# Nanobody edits against PurS

The target was phosphoribosylformylglycinamidine synthase subunit PurS from a Trueperaceae bacterium.

Target sequence: MPEFRAVVLVMLKPSLLDPQGRAVERTVQRLGSKNVKDMRIGKRIELFIEGDREAVEVQLEGLAREVLSNPITEDFSIQLSEL

Starting nanobody, numbered sequentially along the chain: QVQLVESGGGLVQAGDSLRLSCAASGRTFSDYSIGWFRQALGKEREFVAVINSSGTITYYTDSVKGRFTISRDNAKNTVYLQMNSLKPEDTAVYYCARARKGSTLGKDSQNKVDYWGQGTQVTVSS

Backbone model:
């Protein structure tokens, strides 16, 4: 079976406030980087998965939507690579 | 019935960027994986990148990873290929491709394509 590396990126939806991003933004501005704005923070999730590519894509999208992200508050993307 | 129209090709220098667009006439792309293939002079058409119907999964051939980004805007029925850090080896005619419903695209997947665009030339000089 082919093996893949998947990189799943999870970010808060753009319409939602990101308090952690805002807090870090204020800290870096206080330390001198005053030109930094609109900082947002998310998760990068890396995993390996085996299977037929079409089946793996269905499985990964389901995992990302149901387990790895909160579909109400977050968006996800997946970059898939064959090993 | 479905026509795919590529645009955005041209002549550029190595290291430059280009953005290709693929627009469908009439019907939406939203149920389909959409990809890009390319064909250099004297070579077989090769897979470049694909994005799934919802736009959440991308997959790239090794030679373009980190340099090319595929994206889609289903409201505009359009798929994009952002090509950064272009190399002379990227010189080719680039074709937009719609996969058959339920299929995706990759190496040796030409038989899974139900519609091809006419192609747009990208030429990268040193």
């Amino acid at each position: 079976m082919p093996e893949f590396r998947a990189v799943v990126l999870v970010m808060l939806k753009p319409s939602l406030l990101d308090p952690q991003g805002r807090a870090v933004e204020r800290t870096v501005q206080r330390l001198g980087s005053k030109n930094v704005k609109d900082m947002r923070i998310g998760k990068r999730i890396e995993l390996f998965i085996e299977g037929d590519r079409e089946a793996v894509e269905v499985q990964l999208e389901g995992l990302a939507r149901e387990v790895l992200s909160n579909p109400i508050t977050e968006d996800f993307s997946i970059q898939l690579s064959e090993l | 019935q479905v026509q795919l129209v590529e645009s955005g090709g041209g002549l550029v220098q190595a290291g430059d960027s280009l953005r290709l667009s693929c627009a469908a006439s009439g019907r939406t792309f939203s149920d389909y994986s959409i990809g890009w293939f390319r064909q250099a002079l004297g070579k077989e058409r090769e897979f470049v990148a694909v994005i799934n119907s919802s736009g959440t999964i991308t997959y790239y051939t090794d030679s373009v990873k980190g340099r090319f980004t595929i994206s889609r805007d289903n409201a505009k029925n359009t798929v994009y290929l952002q090509m950064n850090s272009l190399k002379p080896e990227d010189t080719a005619v680039y074709y937009c491709a719609r996969a058959r419903k339920g299929s995706t695209l990759g190496k040796d997947s030409q038989n899974k394509v139900d519609y091809w665009g006419q192609g747009t030339q990208v030429t990268v000089s040193s």

All structures and changes in binding described here were predicted by computation, and none was checked by measurement.

## Step 1: S103->W

The starting design served as the baseline. Its S103, in CDR3, only grazed the target's helical E54. Replacing it with tryptophan was computed to be strongly unfavorable. The variant could not be placed on the target with confidence, perhaps because the site had no room for an indole ring.

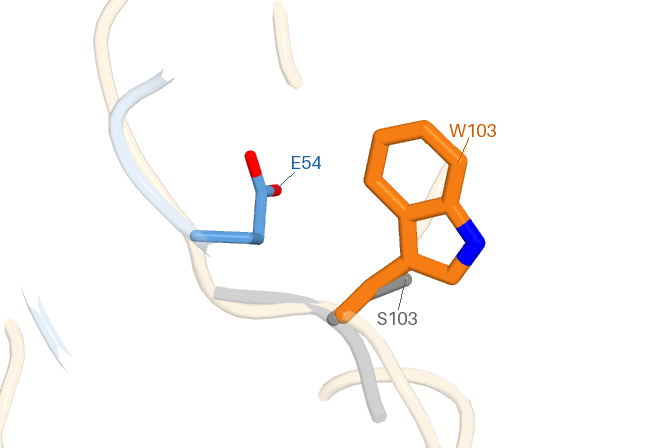
S103->W near target E54, laid onto the earlier pose, with the old side chain gray, the new one orange and the target blue. Dashes in these pictures mark polar contacts in a single prediction; the text follows the consensus of the predictions, so the two can differ.

## Step 2: T56->S + T104->G

In CDR2, T56 hydrogen-bonded to target E61, rested against F76 and paired its backbone with I78. In CDR3, T104 hydrogen-bonded to target R53 and contacted R53 and E54. The double edit underperformed badly in silico and gave no reliable pose. Losing a methyl group at one site and the whole side chain at the other may have loosened both loops, but the effects could not be separated.

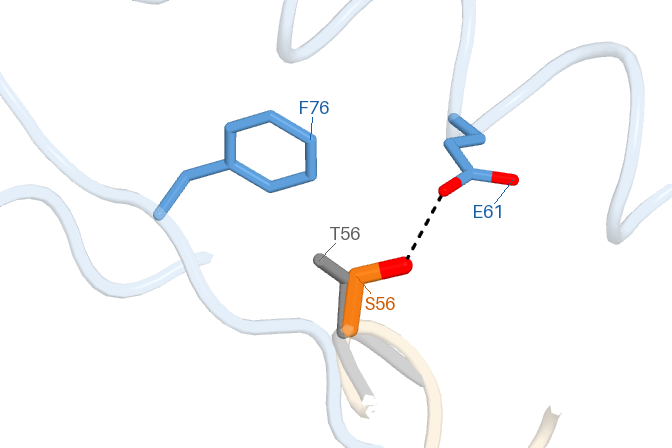
T56->S with target E61 and F76.

## Step 3: Y59->F + T104->S

Y59 in CDR2 lay across target R53, L80, S81 and E82 and hydrogen-bonded to E82, while T104 engaged R53 and E54. This pair outperformed the baseline in silico and replaced it.

F59 kept the packing but lost the hydrogen bond. S104 still bonded to and packed against target R53, and added a hydrogen bond to E57 and a backbone bond to E54. A smaller hydroxyl side chain may have fitted this charged helix better, although neither edit could be credited alone.

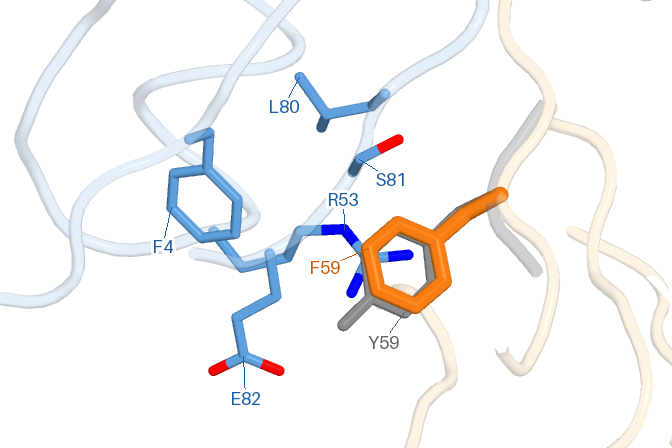
Y59->F with target F4, R53, L80, S81 and E82.

## Step 4: F59->T

The ring of F59 covered target R53, L80, S81 and E82. Threonine was computed to be favorable and was carried forward.

T59 gave up target S81 and E82 but still packed against R53 and L80, and it hydrogen-bonded to both R53 and the L80 backbone. The binder's I57 also gained contact with target L80. A short polar residue apparently bridged the target's helix and strand in a way that a phenyl ring could not.

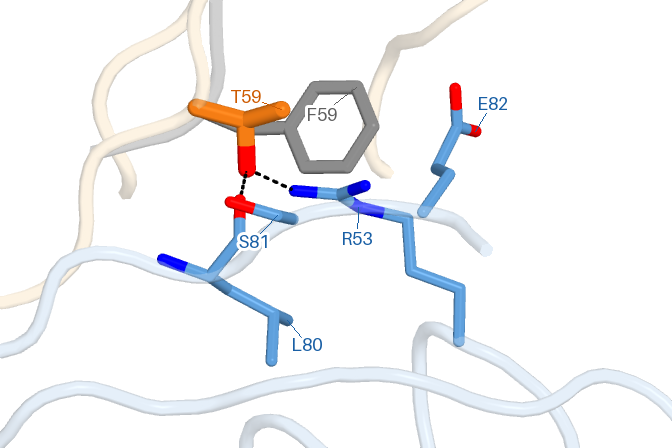
F59->T with target R53, L80, S81 and E82.

## Step 5: K107->N

K107 in CDR3 reached target E82 through a backbone hydrogen bond. The asparagine variant performed about as well in silico, so lysine stayed. N107 also hydrogen-bonded to E82, suggesting that one polar contact had replaced another and that the positive charge contributed little.

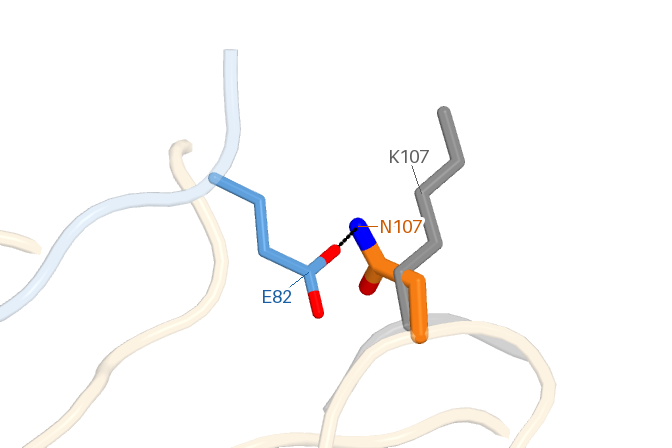
K107->N with target E82.

## Step 6: S104->N

S104 hydrogen-bonded to target R53 and E57, packed against R53 and made a backbone bond to E54. Asparagine was computed to be highly unfavorable and was dropped.

N104 kept only the bond to target E57. The binder also lost the L105 backbone bond to target R53 and the K112 salt bridge to target E54. The larger amide probably pushed CDR3 away from the helix.

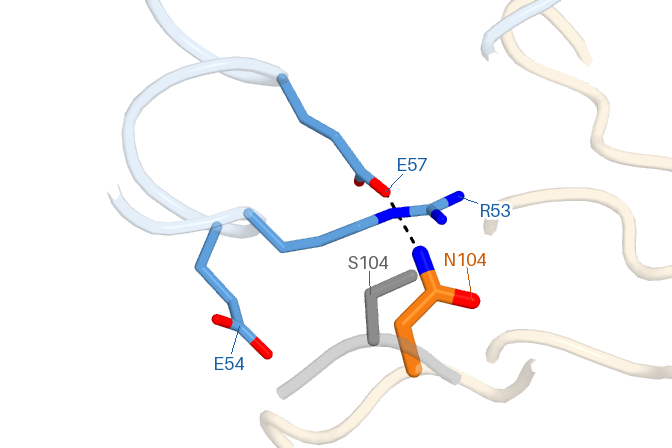
S104->N with target R53, E54 and E57.

## Step 7: G106->A

G106 in CDR3 made only glancing contact with target E82. Alanine was computed to be neutral and was not retained. A106 brushed target R53 and E82, while the binder's L105 lost its backbone bond to R53. The loop seemed able to absorb a methyl group, and that bond appeared dispensable on its own.

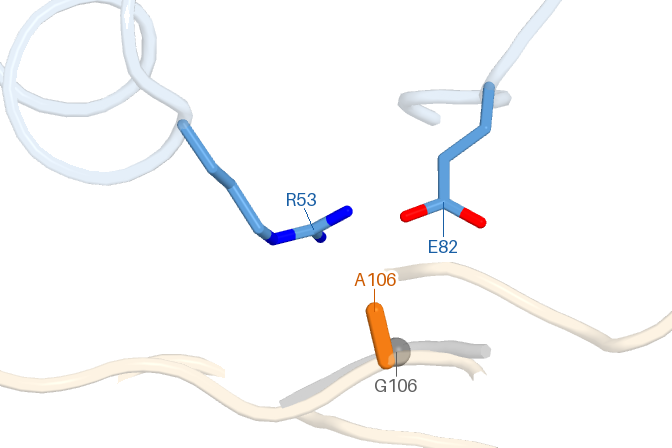
G106->A with target R53 and E82.

## Step 8: I57->G

I57 in CDR2 nestled against the target's helical E57 and strand residues I78 and L80. The glycine variant severely underperformed in silico, with no dependable pose. The edit probably emptied a hydrophobic site and made the backbone more flexible between T56 and T58, the binder residues that paired with the target strand.

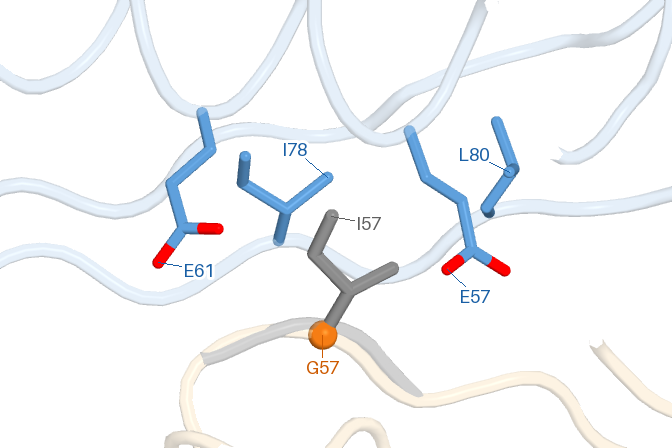
I57->G laid onto the earlier pose, with target E57, E61, I78 and L80.

## Step 9: S104->W

Serine at this CDR3 position linked target R53, E54 and E57 through hydrogen bonds. Tryptophan proved strongly unfavorable in the computation.

W104 leaned on target R53 and E54 without bonding to either. The binder's T59 packing and L105 backbone bond to R53 disappeared, as did its K112 salt bridge to E54. Together with asparagine, this suggested a tight site where added bulk disturbed neighboring contacts.

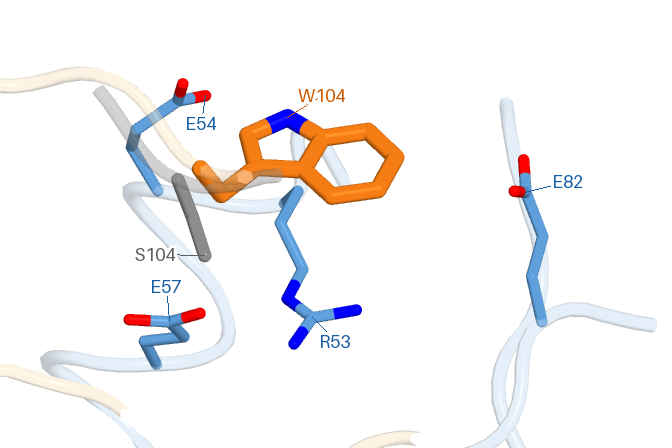
S104->W with target R53, E54, E57 and E82.

## Step 10: L105->D

L105 in CDR3 contacted the target through a backbone hydrogen bond to R53. Aspartate underperformed in silico, and leucine was kept.

D105 made no stable target contact. The binder's T59 and S104 both stopped packing against target R53, and S104 lost its hydrogen bond to it. Although leucine had bonded only through its backbone, its side chain may have supported the loop conformation around this arginine.

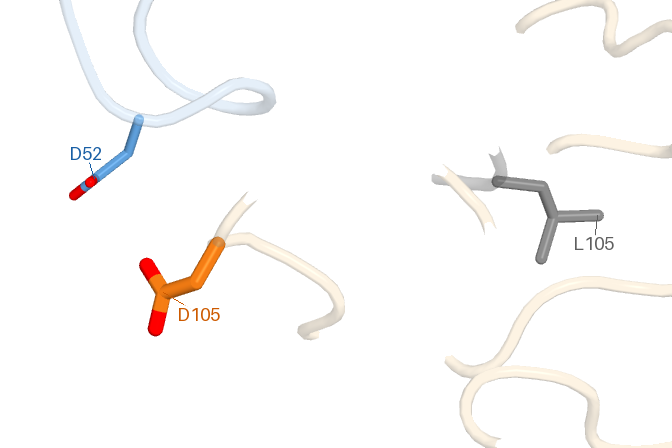
L105->D, with the old binder laid onto the new pose and target D52 drawn.

## Step 11: G102->K

G102 in CDR3 lay at the edge of the interface, just brushing target E54. Lysine was computed to be favorable and entered the baseline. K102 touched E54 just as lightly, so the contacts did not explain the gain. Long-range attraction to the acidic helix or a less flexible loop were possible reasons.

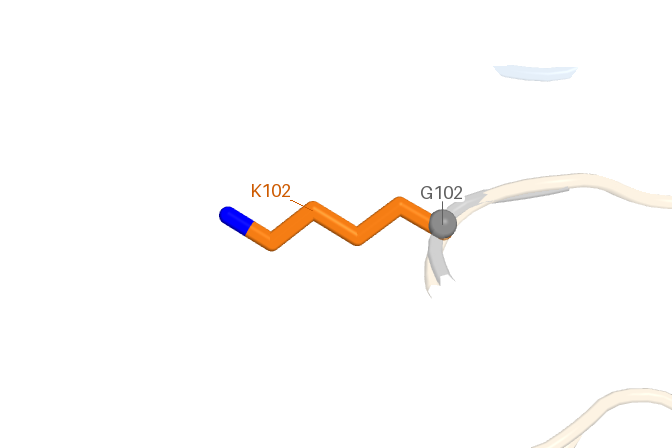
G102->K, with no target residue close enough to be drawn.

## Step 12: K107->R

K107 still held target E82 by its backbone hydrogen bond. Arginine left the computed outcome essentially unchanged and was not adopted. R107 kept that bond, packed against E82 and formed a salt bridge with it. Exposed ion pairs often barely repay the cost of shedding water, which could explain why neither removing nor changing the charged group here mattered.

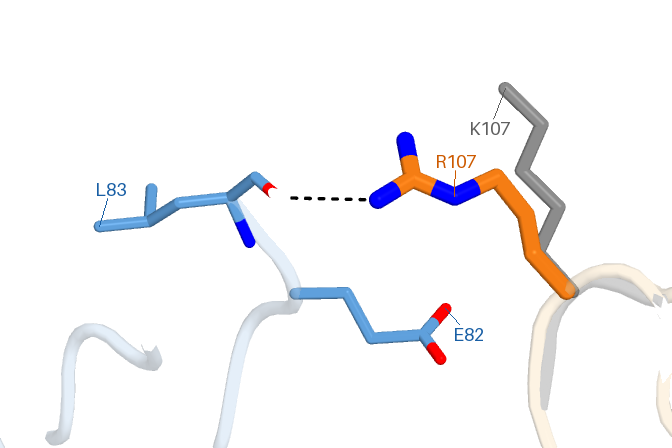
K107->R with target E82 and L83.

## Step 13: T58->Y + T59->H

In CDR2, T58 paired its backbone with target I78 and L80. T59 packed against target R53 and L80 and hydrogen-bonded to R53 and the L80 backbone. The combination underperformed by a wide margin in silico.

Y58 preserved the pairing and added packing against target I78 and Q79. H59 bonded to the L80 backbone and touched L80 and S81, but left R53. The binder's framework Y60 lost target Q79, and its S104 and L105 lost their bonds to R53. Extra strand contact apparently could not offset release of the helix, though either ring could have been responsible.

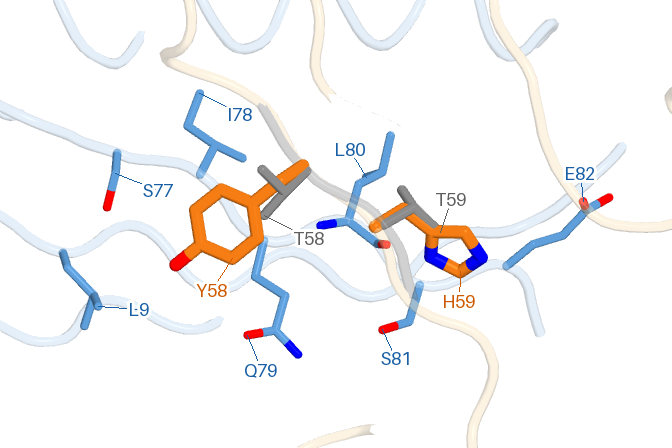
T58->Y + T59->H with target L9 and S77 through E82.

## Step 14: I34->M

I34 in CDR1 had no persistent contact with the target. Methionine made no appreciable difference in silico, and isoleucine remained. M34 also stayed off the target, although the binder's S104 stopped packing against target R53. A conservative hydrophobic exchange outside the interface was apparently tolerated.

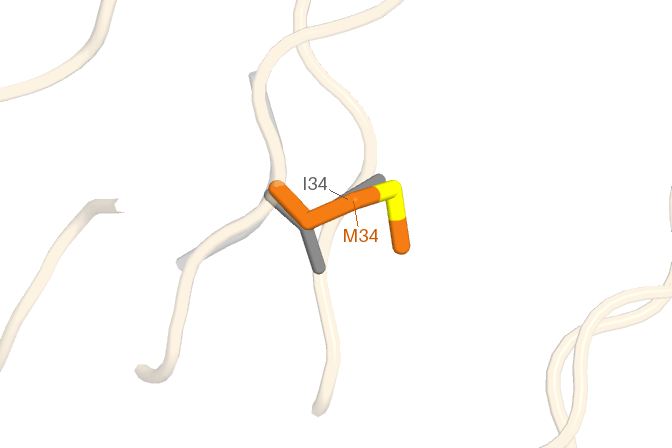
I34->M, with no target residue near enough to be shown.

## Step 15: S54->D + S103->F

The binder's S54, in CDR2, hydrogen-bonded to target E61, and its S103 skimmed target E54. Together, the edits were computed to be very unfavorable.

D54 placed a negative charge beside target E61, while F103 still hardly reached E54. The binder also lost the T56 bond to E61, along with T59 packing and the S104 bond to target R53. Charge repulsion was a plausible cause, but tryptophan at 103 had been damaging alone, so phenylalanine may have contributed.

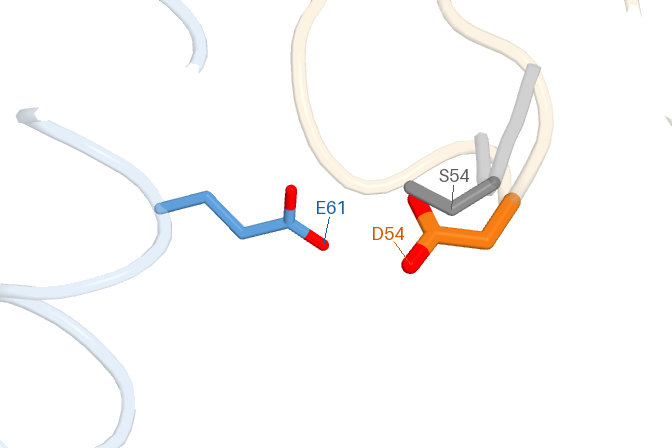
S54->D with target E61.

## Step 16: V50->Y

V50 in CDR2 made only marginal contact with target R53. Tyrosine was computed to be about equivalent, and the baseline stood.

Y50 packed against target R53 and E57 and hydrogen-bonded to E57, while the binder's S104 traded its bond to E57 for one to target E54. The binder's T59 packing and L105 backbone bond to R53 were lost. The ring seemed to redistribute contacts along the helix without a net benefit.

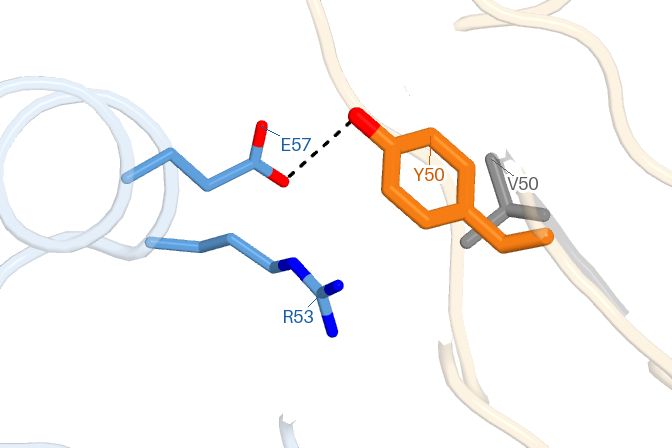
V50->Y with target R53 and E57.

## Step 17: I57->Y

The binder's I57 filled the space beside target E57, I78 and L80. In silico, tyrosine greatly underperformed, and no trustworthy pose emerged. Since glycine had fared similarly, the site probably required a hydrophobic side chain of intermediate size, large enough to fill it without obstructing the strand pairing.

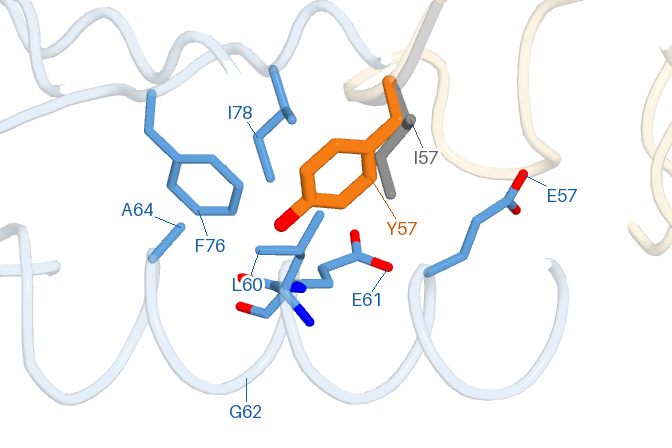
I57->Y laid onto the earlier pose, with target E57, L60, E61, G62, A64, F76 and I78.

## Step 18: T59->Y

T59 packed against target R53 and L80, with hydrogen bonds to R53 and the L80 backbone. Restoring the original tyrosine was computed to be strongly unfavorable, so threonine stayed.

Y59 again spread over target R53, L80, S81 and E82 and bonded to E82, but made neither of threonine's hydrogen bonds. The binder also lost S104 packing against R53 and the K107 backbone bond to E82. As with phenylalanine, broad aromatic coverage seemed less valuable than a compact polar bridge.

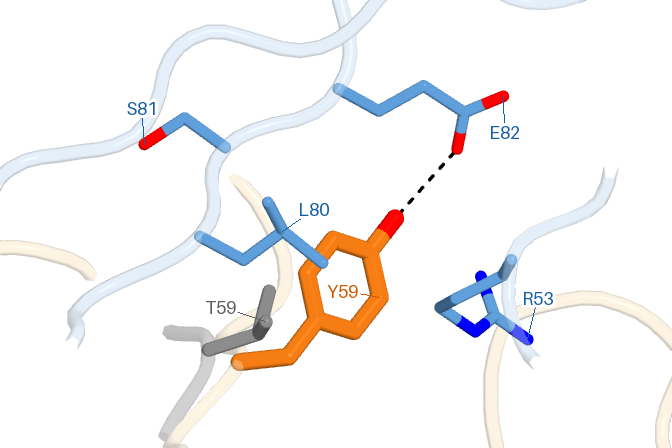
T59->Y with target R53, L80, S81 and E82.

## The resulting design and the target's preferences

The best design carried Y59->T + G102->K + T104->S. It far outperformed the starting nanobody in silico, and its interface was predicted with confidence.

Final sequence: QVQLVESGGGLVQAGDSLRLSCAASGRTFSDYSIGWFRQALGKEREFVAVINSSGTITTYTDSVKGRFTISRDNAKNTVYLQMNSLKPEDTAVYYCARARKKSSLGKDSQNKVDYWGQGTQVTVSS

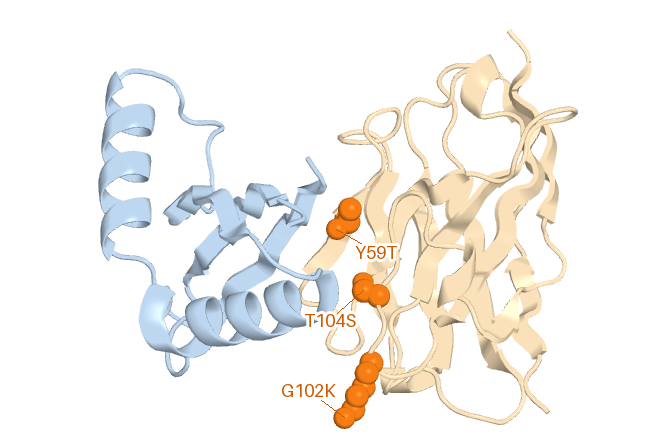
The whole final complex, with the target pale blue, the binder pale orange and the side chains that differ from the start as orange spheres.

The predictions favored a binder that held the target's strand and adjacent helix together. In CDR2, the backbones of T56 and T58 paired with target I78 and L80, and the hydroxyls of S54 and T56 bonded to target E61. Binder position 57 was best served by isoleucine, and position 59 by threonine, which linked target R53 to L80. Framework Y60 and K65 added contacts with target Q79 and S81.

In CDR3, the predictions favored a small hydroxyl side chain at 104 to engage target R53, E54 and E57, supported by the K112 salt bridge to E54. Leucine was preferred to aspartate at 105, and lysine to glycine at 102. Binder positions 34, 50, 106 and 107 tolerated the edits tried without a computed gain.

The predictions argued against glycine or tyrosine at binder position 57, aromatic rings at 59, tryptophan at 103, and asparagine or tryptophan at 104. An acidic residue facing target E61 was also suspect, though it was tried only in combination. Overall, the modelled interface favored compact side chains that preserved the hydrogen bonds around target R53 over larger ones that simply covered more surface.